Researcher: The target is a DUF2564 domain-containing protein from Paenibacillus.

Target sequence: MSRYDSSLQSQNPISQAQNSVEKAHNAVKQAESHPSGQMIEQAEAAVEKAQRSIEQASLSHNQEPVQLAADMLAEDESSLHSLKPIEE

Starting nanobody, numbered sequentially along the chain: QVQLVESGGGLVQAGGSLRLSCAASGFSVSTNLNAWYRQAPGKQRELVAAIDRDGGPQYADFVKGRFTISRGNAKNTVYLQMNSLSVEDTAVYYCATVIFIYLSRVEKYWGQGTQVTVSS

Co-folded model of the target and the binder:
């Protein structure tokens, strides 16, 4: 279960970045399992949203969890790039 | 190379106004989150204002209503309009940006800072 809940009082930028990275990870895994233009576009959108949430978390004083989230997202972005056609 | 250069600081009387500028090079201010921080002597550096890629501003509780962050895309510059200044606003003000580099890795860049001194 996500540590994020629907309460307005649970808005923590670092937690939001972690949740968005998890969602991007899941979307990238789905695109790997069922590659299609739509699945790849959905994964790209999730990665972009996670990048924006990491930017917000970077305003925070504690940079260690921000750097971890960014590193995790970088792995998923690399996997997503490998799904795009490359001509040789 | 990324570079941020602040200007517009100086000495101002309480109740007065200043406009800070942060000239950017090596990236476009319209594609990144940009922020202003400040650091008073003996205190930790603290967020003052930020503006996201879509132009959405946010402000620390202590400055909401008195300061306005904006950017001029044509001049590739981020601004901080500071009104109704008080002695408690005396600090070095720093411009910062967050840039995603290769494979979604993130780096934060800082300017050299500009001194704002508010006298009573």

Modeller: All structures and binding effects here are predicted rather than measured.

Researcher: What does R53→D in the nanobody's CDR2 do?

Modeller: It is computed to be unfavorable, so the starting design stays. Arginine forms a salt bridge with target E55, despite lying near target R52. Aspartate makes no steady contact, and E55 probably repels it.

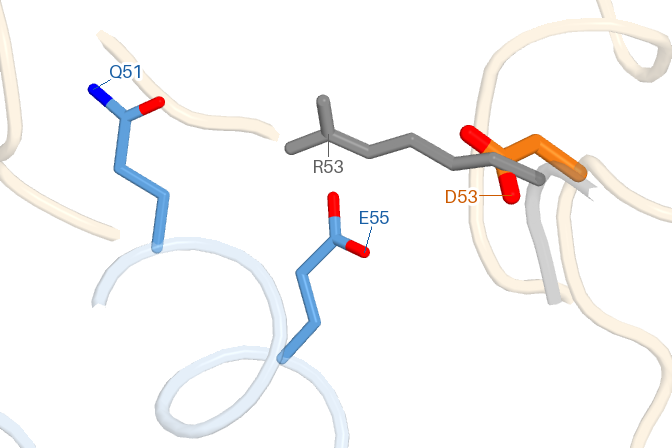
R53→D is shown with the old side chain gray, the new one orange, and target Q51 and E55 blue. Each close-up shows one of several predicted models, with close polar atoms joined by dashes; the description keeps to bonds found in a majority of the models.

Researcher: And F100→R, in CDR3?

Modeller: This mutation is predicted to stabilize the complex and is carried forward. Phenylalanine rests against target Q51, I54 and E55. Arginine keeps Q51 and adds a salt bridge to target E48, suggesting that this acidic patch prefers a positive charge. Binder A50 loses contact with target L59.

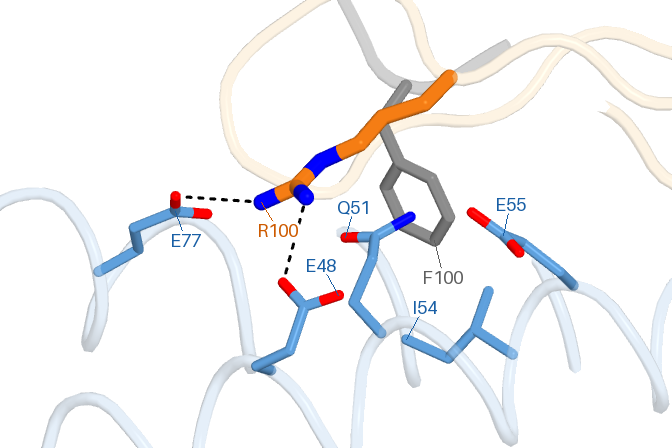
F100→R is shown with target E48, Q51, I54, E55 and E77.

Researcher: How does V98→H, also in CDR3, fare?

Modeller: It is computed to be strongly unfavorable and is dropped. Valine sits against target E55 and S58, whereas histidine hydrogen-bonds to S58 and touches target L59. Binder R53, S104 and V106 all lose contacts, so the larger ring may disturb the surrounding fit.

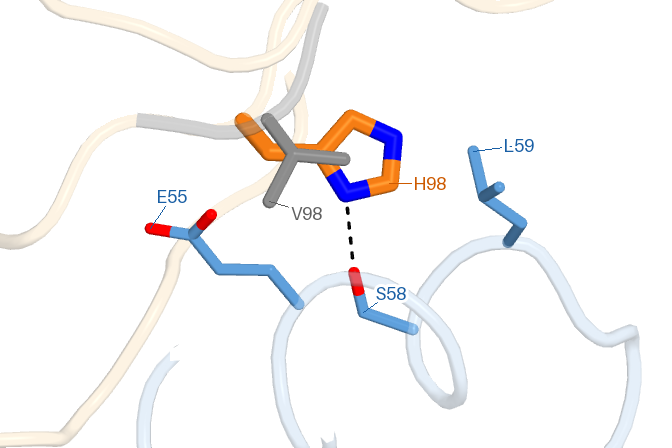
V98→H appears beside target E55, S58 and L59.

Researcher: What about R105→Y, further along that loop?

Modeller: Tyrosine is computed to be favorable, and this mutant becomes the best design so far. Arginine offers a salt bridge to target D71. Tyrosine hydrogen-bonds to D71 and lies along target Q67, A70, D71 and A74. Covering more of that helix probably outweighs losing the charge pair.

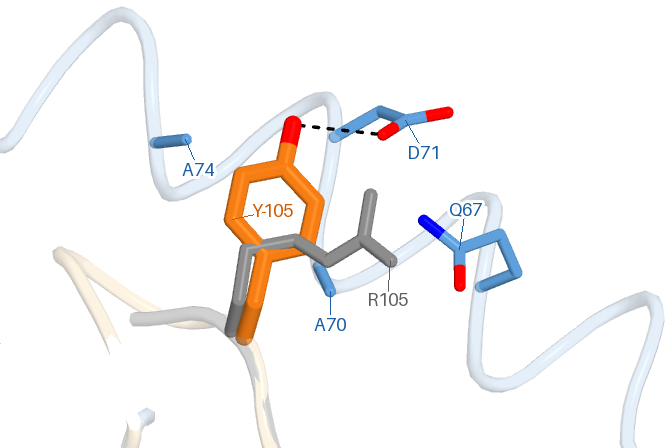
R105→Y is shown with target Q67, A70, D71 and A74.

Researcher: What happens with L103→G in CDR3?

Modeller: Predicted stability is essentially unchanged, and leucine stays. It leans on target A74 and E77, while glycine only grazes target Q51 and E77. The contacts don't explain why that loss is tolerated.

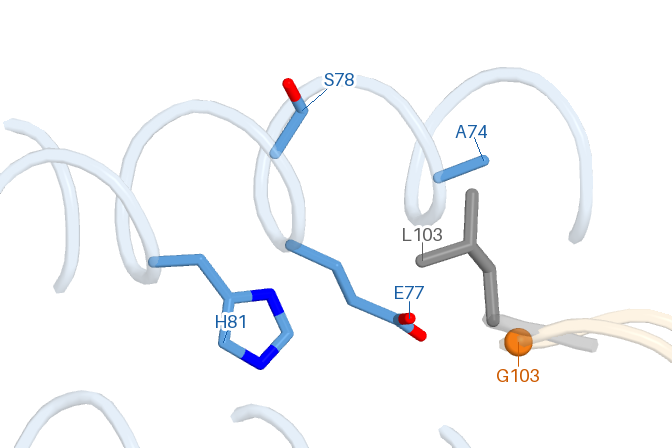
L103→G appears with target A74, E77, S78 and H81.

Researcher: And Y105→I?

Modeller: Isoleucine is predicted to destabilize the complex, so tyrosine remains. The mutant still touches target A70 and D71 but gives up Q67, A74 and the hydrogen bond to D71. Binder R100 also loses its salt bridge to target E48. A shorter, nonpolar side chain seems a poorer match for this partly polar surface.

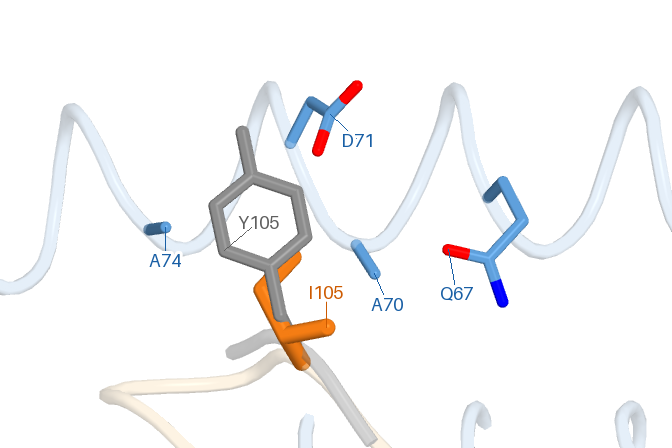
Y105→I is drawn beside target Q67, A70, D71 and A74.

Researcher: What does L33→F do in CDR1?

Modeller: It is predicted to destabilize the complex greatly and is discarded. Both side chains meet target E55, Q56 and L59, so the contacts alone give no explanation. The rigid ring may fit this space less well than leucine.

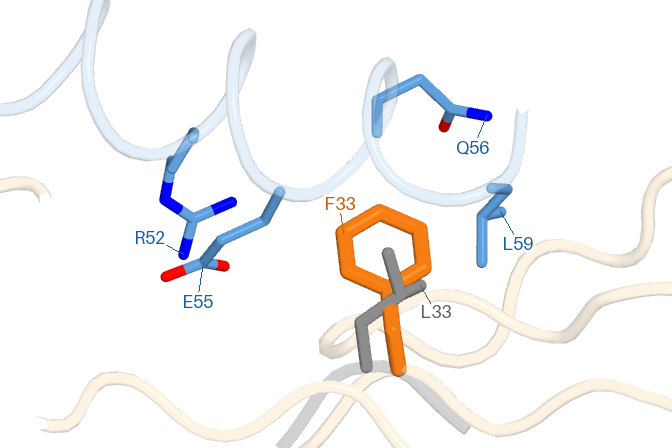
L33→F is shown with target R52, E55, Q56 and L59.

Researcher: How about D54→A in CDR2?

Modeller: The computed effect is about neutral, and aspartate is retained. Alanine loses the salt bridge to target R52, and binder R100 loses its bridges to target E48 and E55. That cautions against crediting any single salt bridge, even those of R100.

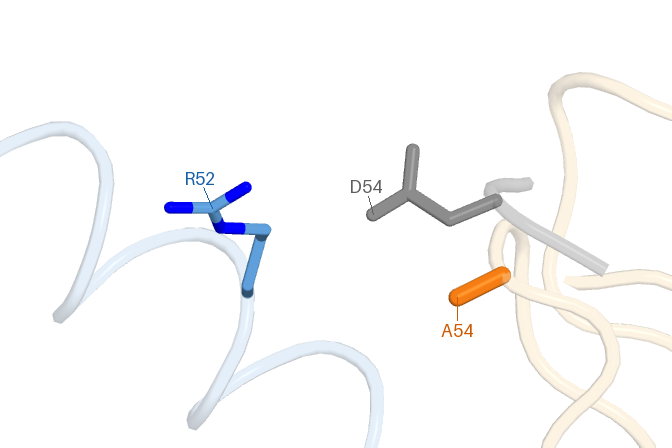
D54→A appears beside target R52.

Researcher: And S104→W in CDR3?

Modeller: Tryptophan is computed to be unfavorable, so serine stays. Serine touches target A70 and L73 and hydrogen-bonds to target E77 through both side chain and backbone. Tryptophan spreads over target V47, Q51, L73, A74 and E77, but those hydrogen bonds vanish, along with the packing of binder L103. The extra bulk apparently cannot replace them.

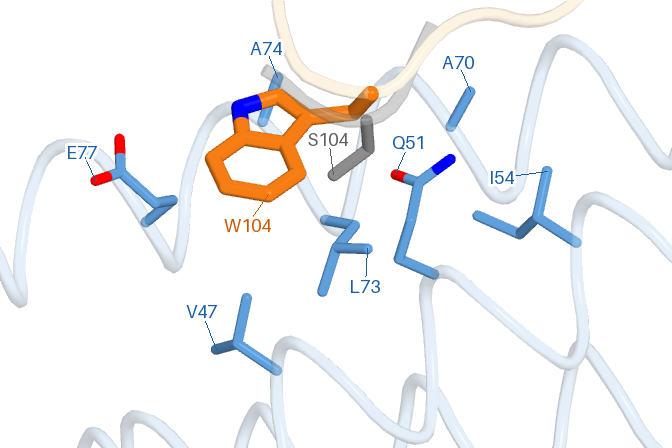
S104→W is shown with target V47, Q51, I54, A70, L73, A74 and E77.

Researcher: What comes of Y105→H?

Modeller: Predicted binding is about the same, and tyrosine is kept. Histidine contacts target A70 and D71 and hydrogen-bonds to Q67 and D71, though it misses A74. Like tyrosine, it offers a flat ring with a polar group, which may be what this site prefers.

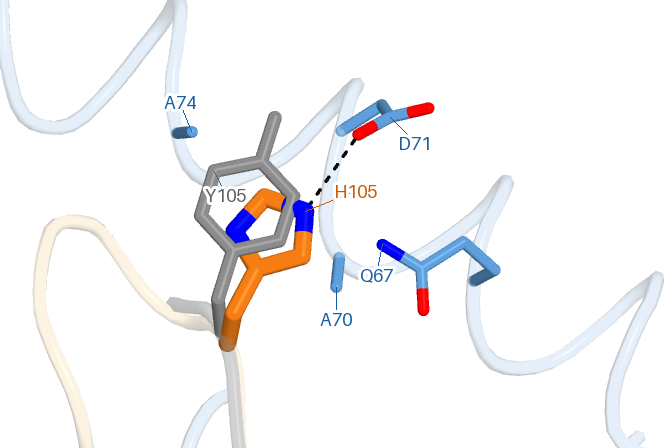
Y105→H appears with target Q67, A70, D71 and A74.

Researcher: And L103→T?

Modeller: This is computed to be roughly neutral, leaving leucine in place. Threonine gives up target A74 but still touches target E77, hydrogen-bonds to it, and adds a backbone hydrogen bond with target Q51. The polar gains may offset the lost packing.

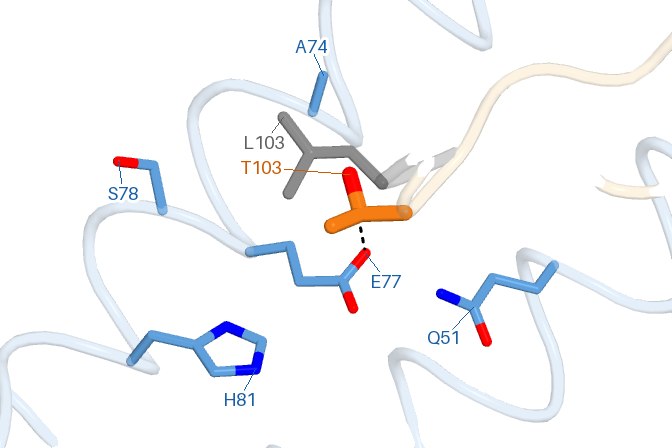
L103→T is drawn with target Q51, A74, E77, S78 and H81.

Researcher: What does N32→H in CDR1 do?

Modeller: It is predicted to stabilize the complex, making this mutant the best design so far. Neither asparagine nor histidine touches the target consistently, so contacts don't account for the gain. An effect on the loop's shape next to binder L33 is possible.

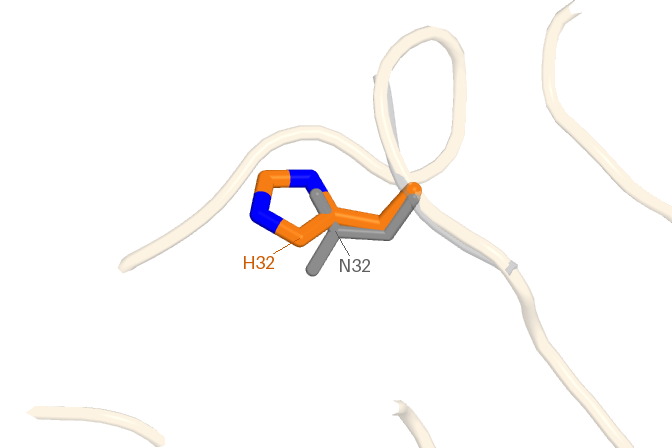
N32→H is shown with the old binder overlaid on the new pose and no target residue near enough to draw.

Researcher: With binder H32 in place, what does L103→G do?

Modeller: Now it is computed to be strongly unfavorable, and leucine stays. Glycine again gives up the packing against target A74 and E77, merely brushing E77. That resembles the earlier, neutral case, so the contacts don't explain the difference. Tolerance for a flexible glycine may depend on the rest of the binder.

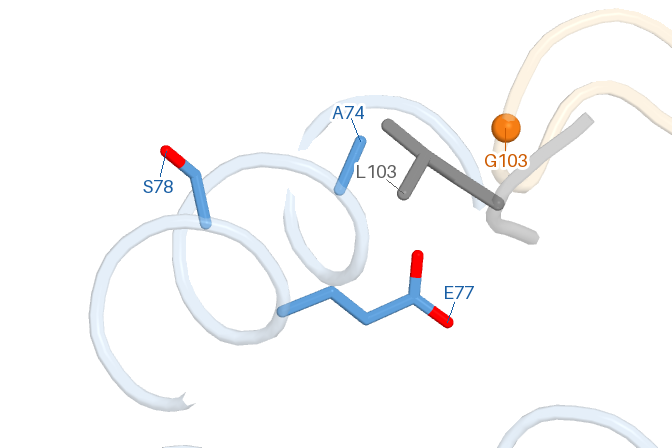
L103→G appears beside target A74, E77 and S78.

Researcher: And the reversion Y105→R?

Modeller: Restoring arginine is predicted to destabilize the complex, so it is not adopted. The salt bridge to target D71 returns, and binder S104 gains hydrogen bonding to target Q51, but the ring's coverage of target A70, D71 and A74 goes. This again suggests that a polar ring is worth more here than charge.

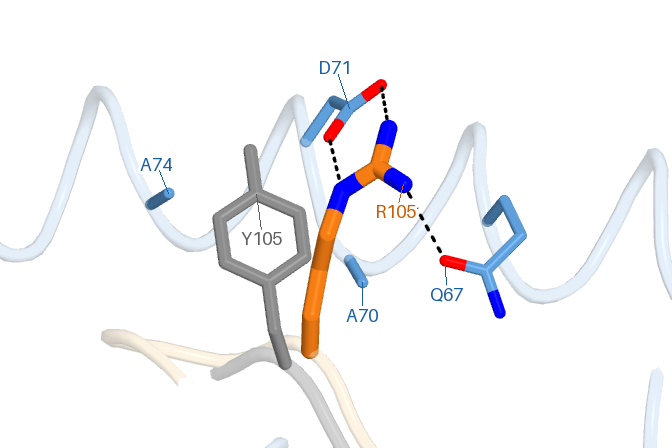
Y105→R is shown with target Q67, A70, D71 and A74.

Researcher: What about Y59→R in CDR2?

Modeller: Little change in stability is predicted, and tyrosine remains. It only skims target L8, and arginine finds no steady partner, so this position seems peripheral. Binder D52 gains a salt bridge to target R52 without evident benefit.

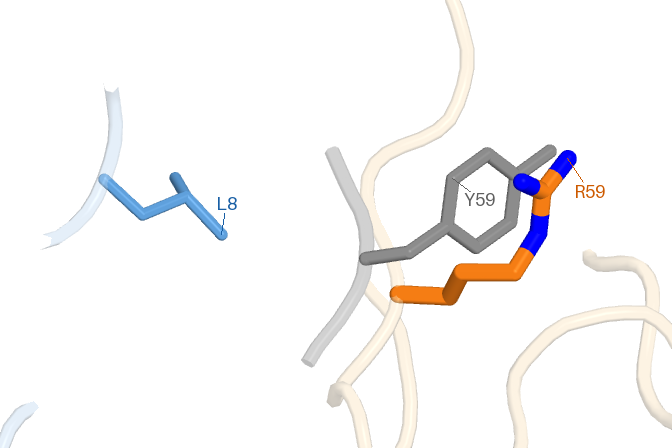
Y59→R is drawn beside target L8.

Researcher: How does K108→H in CDR3 fare?

Modeller: The mutation is computed to be unfavorable and is set aside. Both residues hydrogen-bond to the backbone of target S58, and histidine also rests against it, so no lost contact explains the result. Lysine's charge or flexible reach may suit this acidic target better.

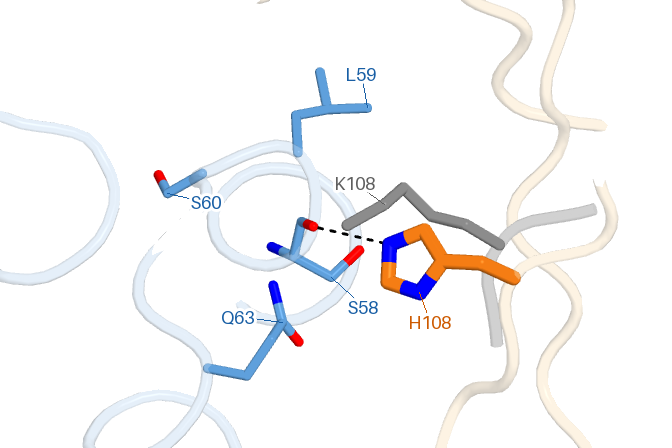
K108→H appears with target S58, L59, S60 and Q63.

Researcher: Which design is best overall?

Modeller: The one carrying N32→H + F100→R + R105→Y. Together these are predicted to stabilize the complex greatly relative to the start, with moderate confidence in the modelled interface.

Final sequence: QVQLVESGGGLVQAGGSLRLSCAASGFSVSTHLNAWYRQAPGKQRELVAAIDRDGGPQYADFVKGRFTISRGNAKNTVYLQMNSLSVEDTAVYYCATVIRIYLSYVEKYWGQGTQVTVSS

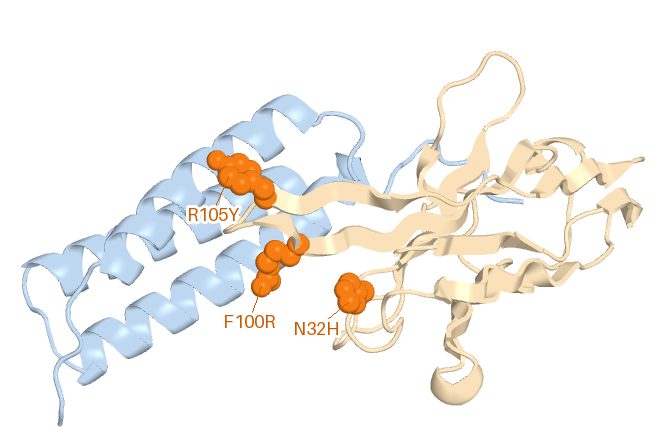
The final complex shows the target in pale blue, the binder in pale orange, and the side chains from N32→H + F100→R + R105→Y as orange spheres.

Researcher: What does this target want from a binder?

Modeller: The predictions favor positive side chains facing target E48 and E55, supplied by binder R100 and R53. Along target A70, D71 and A74, they favor a hydrogen-bonding ring at binder position 105, either tyrosine or histidine. Near target E77, they favor a small, polar serine at binder position 104 and leucine at 103, where threonine is comparable in the one background tried.

Around target E55 to L59, binder L33 and V98 provide modest aliphatic side chains, while binder Y37 and K108 hydrogen-bond to the target backbone. Histidine is favored at binder position 32 for reasons that remain unclear.

In the binder, the predictions argue most strongly against phenylalanine at 33, histidine at 98 and, once H32 is present, glycine at 103. They also disfavor aspartate at 53, tryptophan at 104, isoleucine or arginine at 105, and histidine at 108.